# Nanobody recognition of Uba4

The target was the adenylyltransferase and sulfurtransferase Uba4 from Notothenioidei.

Target sequence, possibly a single domain: MAGDKEKPESSAKLAEEEEMLGELKRERSGAQSAFTRKANILTRTANSSTEEKLKAEWDKFGSEYCNFISANTDYIEALSEADTENSRQQANNVGKMAEDCNQRFAEVEQEVKSFSGPDSLCLN

Starting nanobody, numbered sequentially rather than by an antibody scheme: QVKLQQSGGGLVQPGGSLRLSCAASESILSSSLTGWYRQAPGNQRELVATITLLDRIFYADSVKGRFTISRDNAKNTVYLQMNNLEPGDTAVYYCNLQRLAEDDELLMYWGQGTQVTVSS

Predicted structure:
Amino acid sequence: MAGDKEKPESSAKLAEEEEMLGELKRERSGAQSAFTRKANILTRTANSSTEEKLKAEWDKFGSEYCNFISANTDYIEALSEADTENSRQQANNVGKMAEDCNQRFAEVEQEVKSFSGPDSLCLN
Amino acid sequence: QVKLQQSGGGLVQPGGSLRLSCAASESILSSSLTGWYRQAPGNQRELVATITLLDRIFYADSVKGRFTISRDNAKNTVYLQMNNLEPGDTAVYYCNLQRLAEDDELLMYWGQGTQVTVSS
């Protein structure tokens, strides 16, 4: 169980912690939007893409998923360090969003495989 | 309470290989998002590799083709095989495990970290 043991001990430290959480929240939200947009592009275009183009778009989709998971984990950790009822509830909510994104990834993978045929073994 | 115990790591020359291990104290890997992160001095922590609940594997661009993540559910252990190591891979490596409980409570655990140093 790792974490930053910093406690808010003054008004300046509390304000700095809130600013850091705001930055991480914005970064997470942007990464989730980028993941979602790529997922939507793939589902709309897979049936009309060449195999080469589809593989390239699939690789980019995987990178966006990694970016989202990383940003989401950083935000969850910062919320855990804050350790308030609100921050714990936020951590639970964004943890659920990560699970939803995992399910969305599985849905996109299943749909893309249905258009690329049984010989497309390099979709990851 | 789940604990993640890391092992492996150390000092290697460029081009060398290391294998990191992360053992969970409970049988939960198949229901968890698991991954490896690293943090070099002065840098933000970055995701290196992850295995999803659906057994899909992703790598950061900087390690694709050189690193391999794997999971042994019987041993409750996740591995990171690191080949063709470069000085830029020098960092403390951490395993991470995230799981939603039945009531949507997020459970997140970090390993203690292990140093990997690549230098000639």

All structures and changes in binding were predicted by computation, not measured at the bench.

## CDR1 and CDR2 around target Y65 and I69

The first step combined L33Y, L53T and Q98T in the nanobody. L33 in CDR1 had rested on target I69, L53 in CDR2 had grazed target E99 and N102, and Q98 in CDR3 had hydrogen-bonded to target T73. Predicted binding was reduced, so the starting design remained the incumbent, the best design so far. Y33 kept its packing and hydrogen-bonded to the backbone of target A98, while T53 bonded to target E99 and N102. The shorter T98 lost its hold on target T73, which may have outweighed these gains, although no substitution was tested alone.

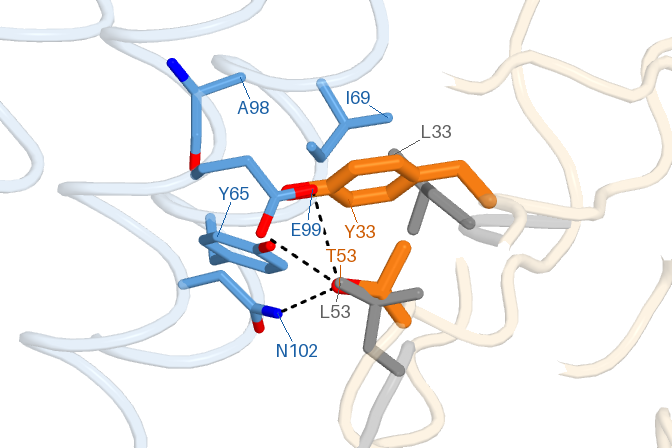
L33Y and L53T near target Y65, I69, A98, E99 and N102, with old side chains gray, new ones orange and target residues blue. The close-ups each come from a single predicted structure, whose polar contacts are dashed; some don't hold up in repeat predictions, and the text doesn't count them.

T52G removed a CDR2 side chain that had packed against target Y65. Predicted binding was greatly reduced, and the variant could not be placed reliably on the target. Glycine gives up packing and loosens the backbone, which this version of the loop apparently could not absorb.

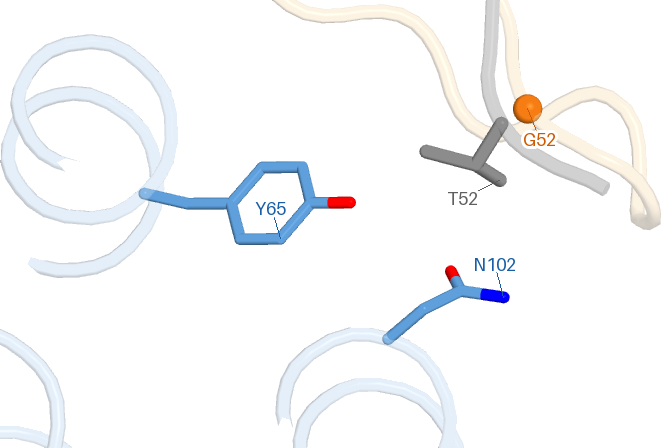
T52G laid onto the earlier design's pose, beside target Y65 and N102.

## The interface rim and the CDR1 contact

In CDR3, D104G replaced an aspartate that had only brushed target N92 and K96. The substitution was expected to enhance affinity, and the variant became the incumbent. G104 kept just a marginal contact with target N92, so the contacts did not explain the gain. Extra freedom in the loop was one possibility.

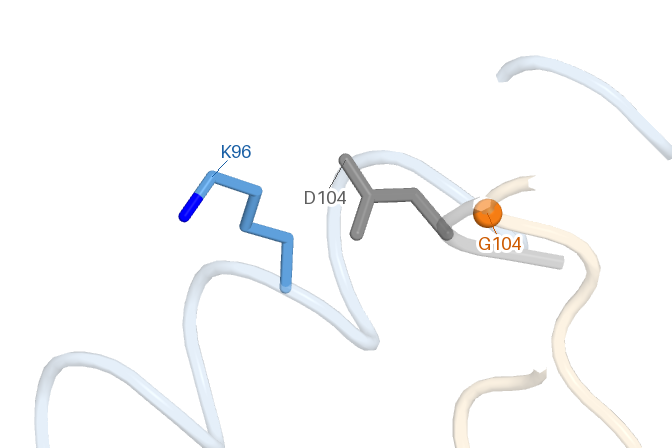
D104G beside target K96.

Y59W enlarged a CDR2 residue that had made glancing contact with target C66. Predicted binding was essentially unchanged, and the incumbent was kept. The tryptophan lay against N124, the last residue of the target chain, but this added packing brought no evident benefit.

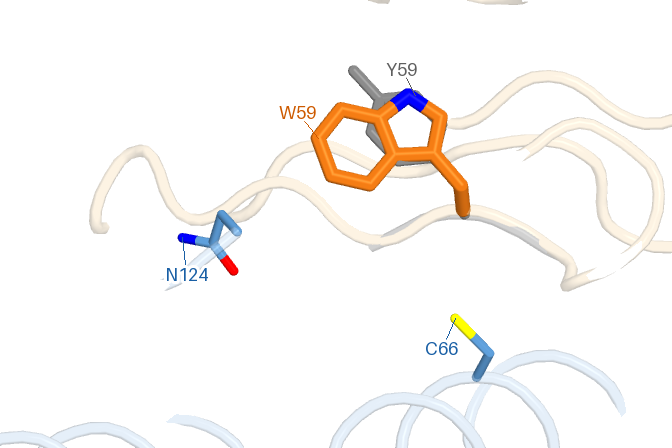
Y59W with target C66 and N124.

L33F put an aromatic ring in place of the leucine resting on target I69. This was expected to reduce affinity sharply. The ring packed on target N102 instead, and the nanobody's L100 and L106 lost contact with target K96 and A91, respectively. The rigid side chain may have fitted poorly enough to disturb CDR3 as well.

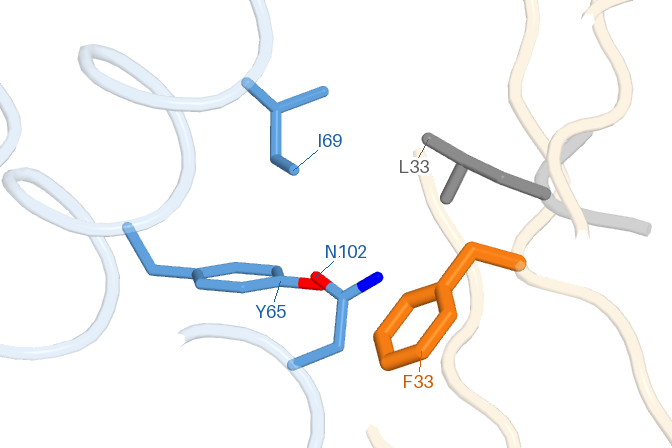
L33F among target Y65, I69 and N102.

The next step, E105F, changed a CDR3 glutamate that had scarcely reached target N92. Predicted binding was strongly reduced. F105 did pack against that asparagine, but its neighbour L106 lost contact with target A91. A new contact at the edge may have come at the expense of a more useful one.

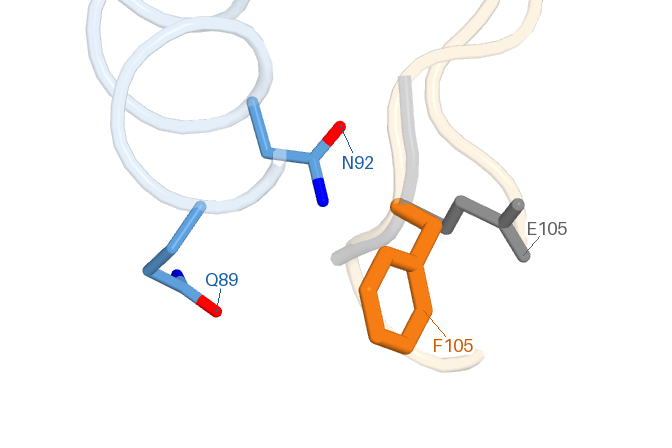
E105F near target Q89 and N92.

L33V shortened the side chain lying against target I69. A large reduction in predicted binding followed, and no dependable binding arrangement emerged. Since phenylalanine had also fared badly, the site seemed to need the reach and shape of leucine as well as its hydrophobicity.

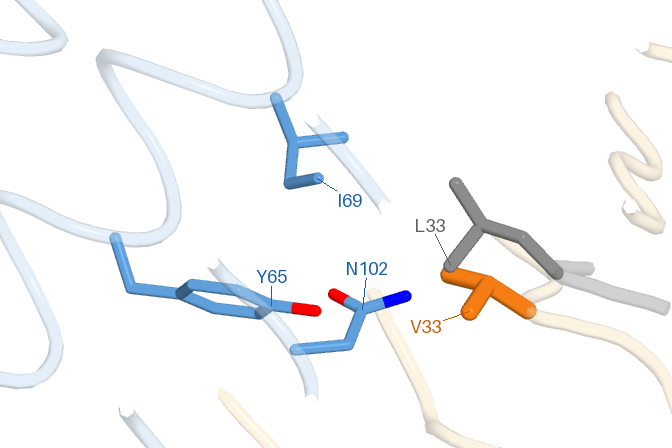
L33V with target Y65, I69 and N102.

## CDR2 and CDR3 along the target helix from A91 to E109

T52D, I57R and L106E were introduced together. T52 had packed on target Y65 and N102, and I57 had skimmed target N124. L106 had nestled against target I76, A91 and G95, with a backbone hydrogen bond to target N92. Predicted binding was greatly reduced, and the modelled complex was too uncertain to interpret. Placing carboxylates at two packing sites, especially the nonpolar patch under L106, was probably costly, but the three effects could not be separated.

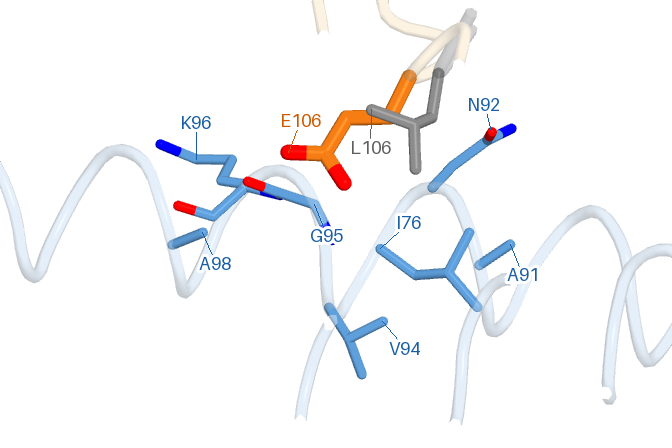
L106E laid onto the earlier design's pose, amid target residues including I76, A91, N92 and G95.

E105H again replaced the glutamate at the fringe of target N92. It was expected to reduce affinity. Histidine made the same faint contact, leaving no visible cause. Both replacements at this position removed a negative charge, which suggested that the glutamate helped through solvation or longer-range electrostatics.

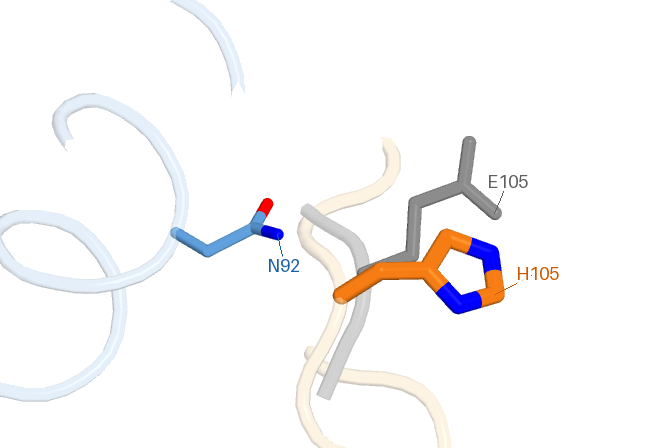
E105H beside target N92.

The following step combined T52G, R56G and G104L. T52 had leaned on target Y65 and N102, R56 had formed a salt bridge with target E109, and G104 had hardly touched target N92. Predicted binding was improved, and all three substitutions passed into the new incumbent.

The new residues made only faint contacts, but their surroundings shifted. Nanobody L53 gained a backbone hydrogen bond to target N102, L54 reached target Q103, and L33 moved from target I69 to N102, while D61 lost its bond to target S63. The two glycines may have let CDR2 settle differently along the helix, compensating for the lost salt bridge. No single substitution could be credited, and the contrast with T52G alone pointed to a strong dependence on context.

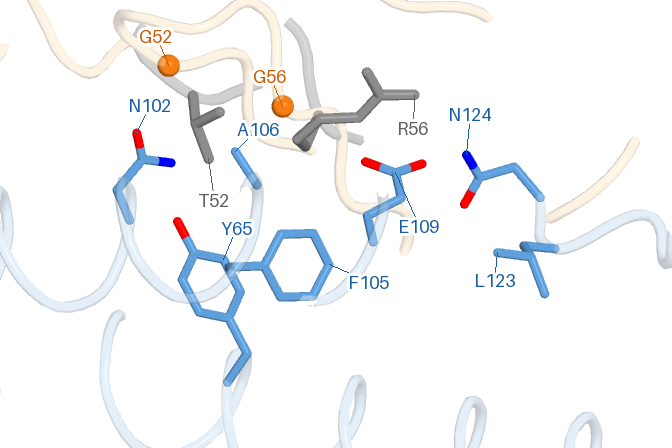
R56G and T52G near target residues including Y65, N102, A106 and E109.

L54Y exchanged a CDR2 leucine that had lain across target Q103 and A106. Predicted binding was about the same, and leucine was retained. Tyrosine packed only on target Q103, suggesting that this position had some latitude in its contacts.

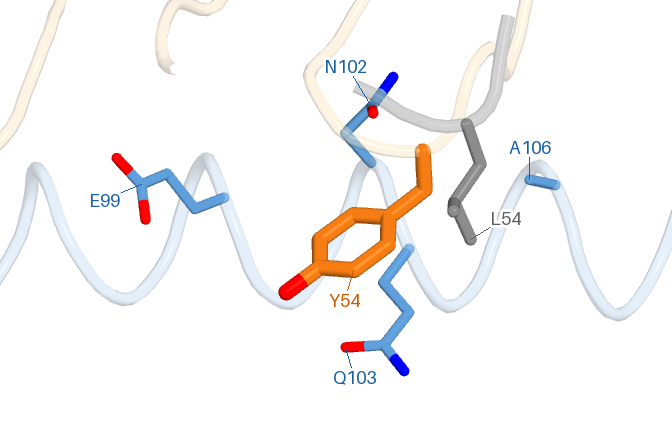
L54Y with target E99, N102, Q103 and A106.

## The target's chain end and the tip of CDR3

Y59M replaced the tyrosine that, in this incumbent, had packed on target N124. The substitution was expected to enhance affinity and was carried forward. Methionine kept that contact, nanobody I57 gained a backbone hydrogen bond to target E109, and L53 packed on target N102. L33 returned to target I69, while L54 drew away from target Q103. A slender, flexible side chain may have seated CDR2 better than an aromatic ring, although tryptophan had been tried only in an earlier background.

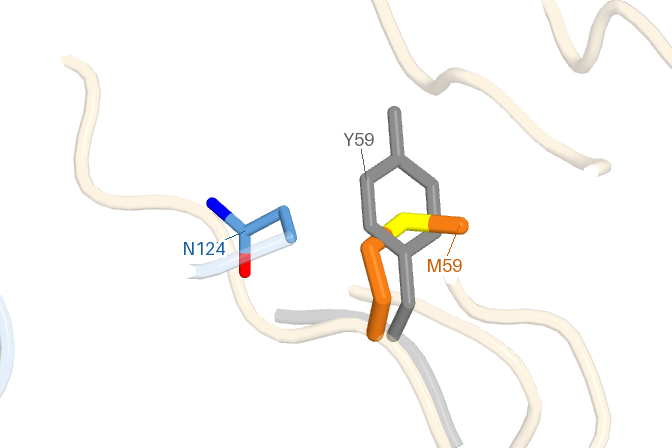
Y59M beside target N124.

L104V trimmed a residue in marginal contact with target N92. It left predicted binding effectively unchanged and was not adopted. Valine was equally peripheral, and nanobody D103 came near the like-charged target E99 without an apparent net cost. With so little contact, the difference between the two aliphatic shapes probably mattered little.

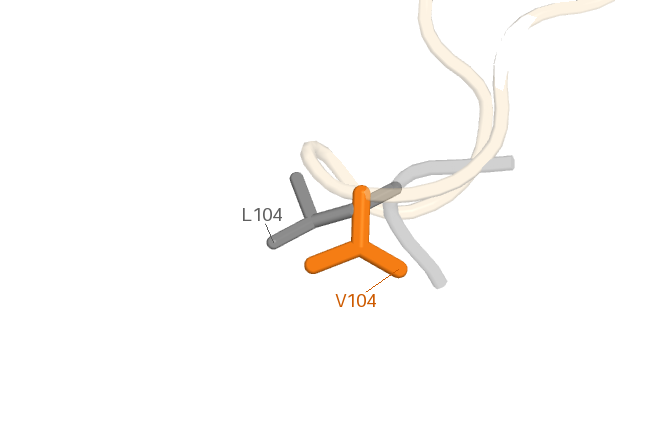
L104V, with no target residue close enough to be drawn.

## Packing across the target's helical face

T50V, L54F and F58V made up one step in CDR2. T50 had grazed target Y65, L54 had touched target A106, and F58 had covered target G62, Y65, C66 and F105. Predicted binding was reduced. V50 brushed target Y65 and I69, F54 engaged target N102 and Q103, and V58 kept the same partners as the ring. However, the I57 bond to target E109 and the M59 contact with target N124 disappeared. Valine may have filled the site of F58 less completely, though its effect was not isolated.

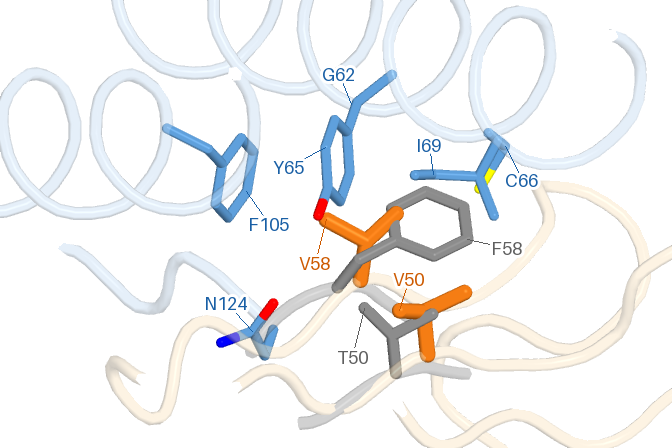
F58V and T50V among target G62, Y65, C66, I69, F105 and N124.

M108L altered a CDR3 methionine that had spanned target I76 and E77. No appreciable change in affinity was expected, and the incumbent stood. Leucine held on to target I76 alone, and nanobody W110 lost its packing on target T73. Hydrophobic cover of the isoleucine appeared to suffice at this position.

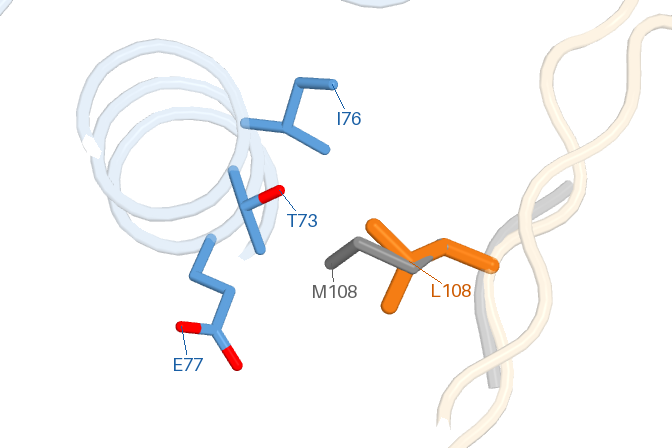
M108L near target T73, I76 and E77.

L53R, G56R and L104K added three positive charges. L53 had packed on target E99 and N102, with a backbone hydrogen bond to the latter. G56 had lightly touched target A106 and E109, and L104 had skimmed target N92. Predicted binding was severely reduced, with no trustworthy placement of the nanobody. Despite the nearby target glutamates, the long arginines may have crowded the resettled CDR2, although the lysine could also have contributed.

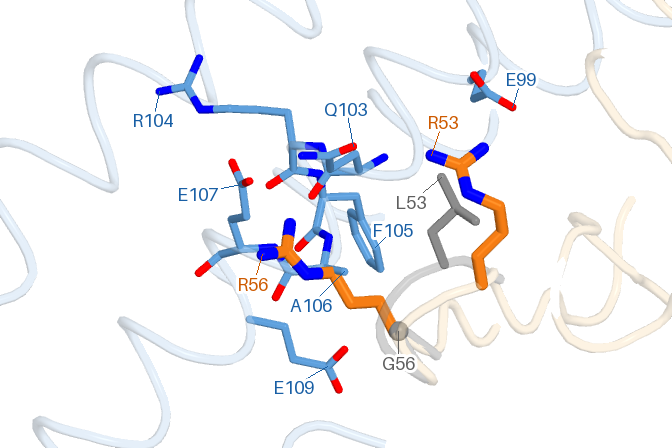
L53R and G56R laid onto the earlier design's pose, near target residues including E99, Q103, A106 and E109.

## The interface as a whole

The best design carried T52G, R56G, Y59M and D104L, and its predicted binding was greatly improved over the start. Its interface was modelled with confidence.

Final sequence: QVKLQQSGGGLVQPGGSLRLSCAASESILSSSLTGWYRQAPGNQRELVATIGLLDGIFMADSVKGRFTISRDNAKNTVYLQMNNLEPGDTAVYYCNLQRLAEDLELLMYWGQGTQVTVSS

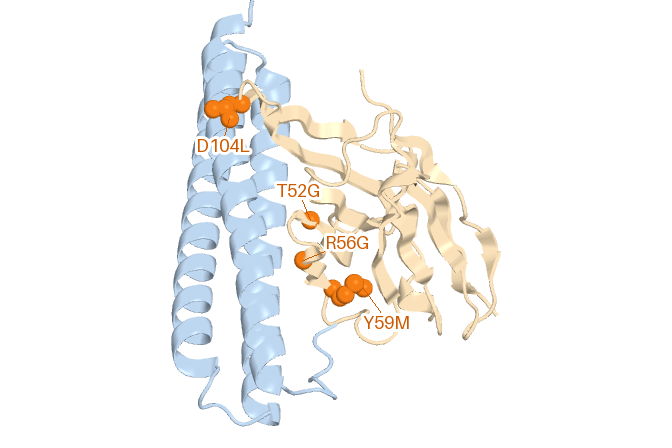
The final complex, with the target pale blue, the nanobody pale orange and the side chains that differ from the start as orange spheres.

The predictions favored well-fitted hydrophobic side chains against the target's helices: leucine at nanobody position 33 on target I69, the F58 ring by target Y65 and F105, L106 on target I76, A91 and G95, and methionine or leucine at 108. Polar contacts completed the modelled interface. Nanobody Y37 and Q98 bonded to target T73, W110 bonded to target E77, and salt bridges joined R45 to target D74 and E77 and K64 to target D59. Of these nanobody positions, only 33 and 108 were varied alone.

In CDR2, the predictions favored methionine at 59 and a loop with glycines at both 52 and 56, making backbone hydrogen bonds to target N102 and E109. In CDR3 they favored an uncharged residue at 104 and glutamate at 105. They argued against shortening L33 or making it aromatic, introducing G52 on its own, and combining substitutions that put charges at packing positions such as 53 and 106.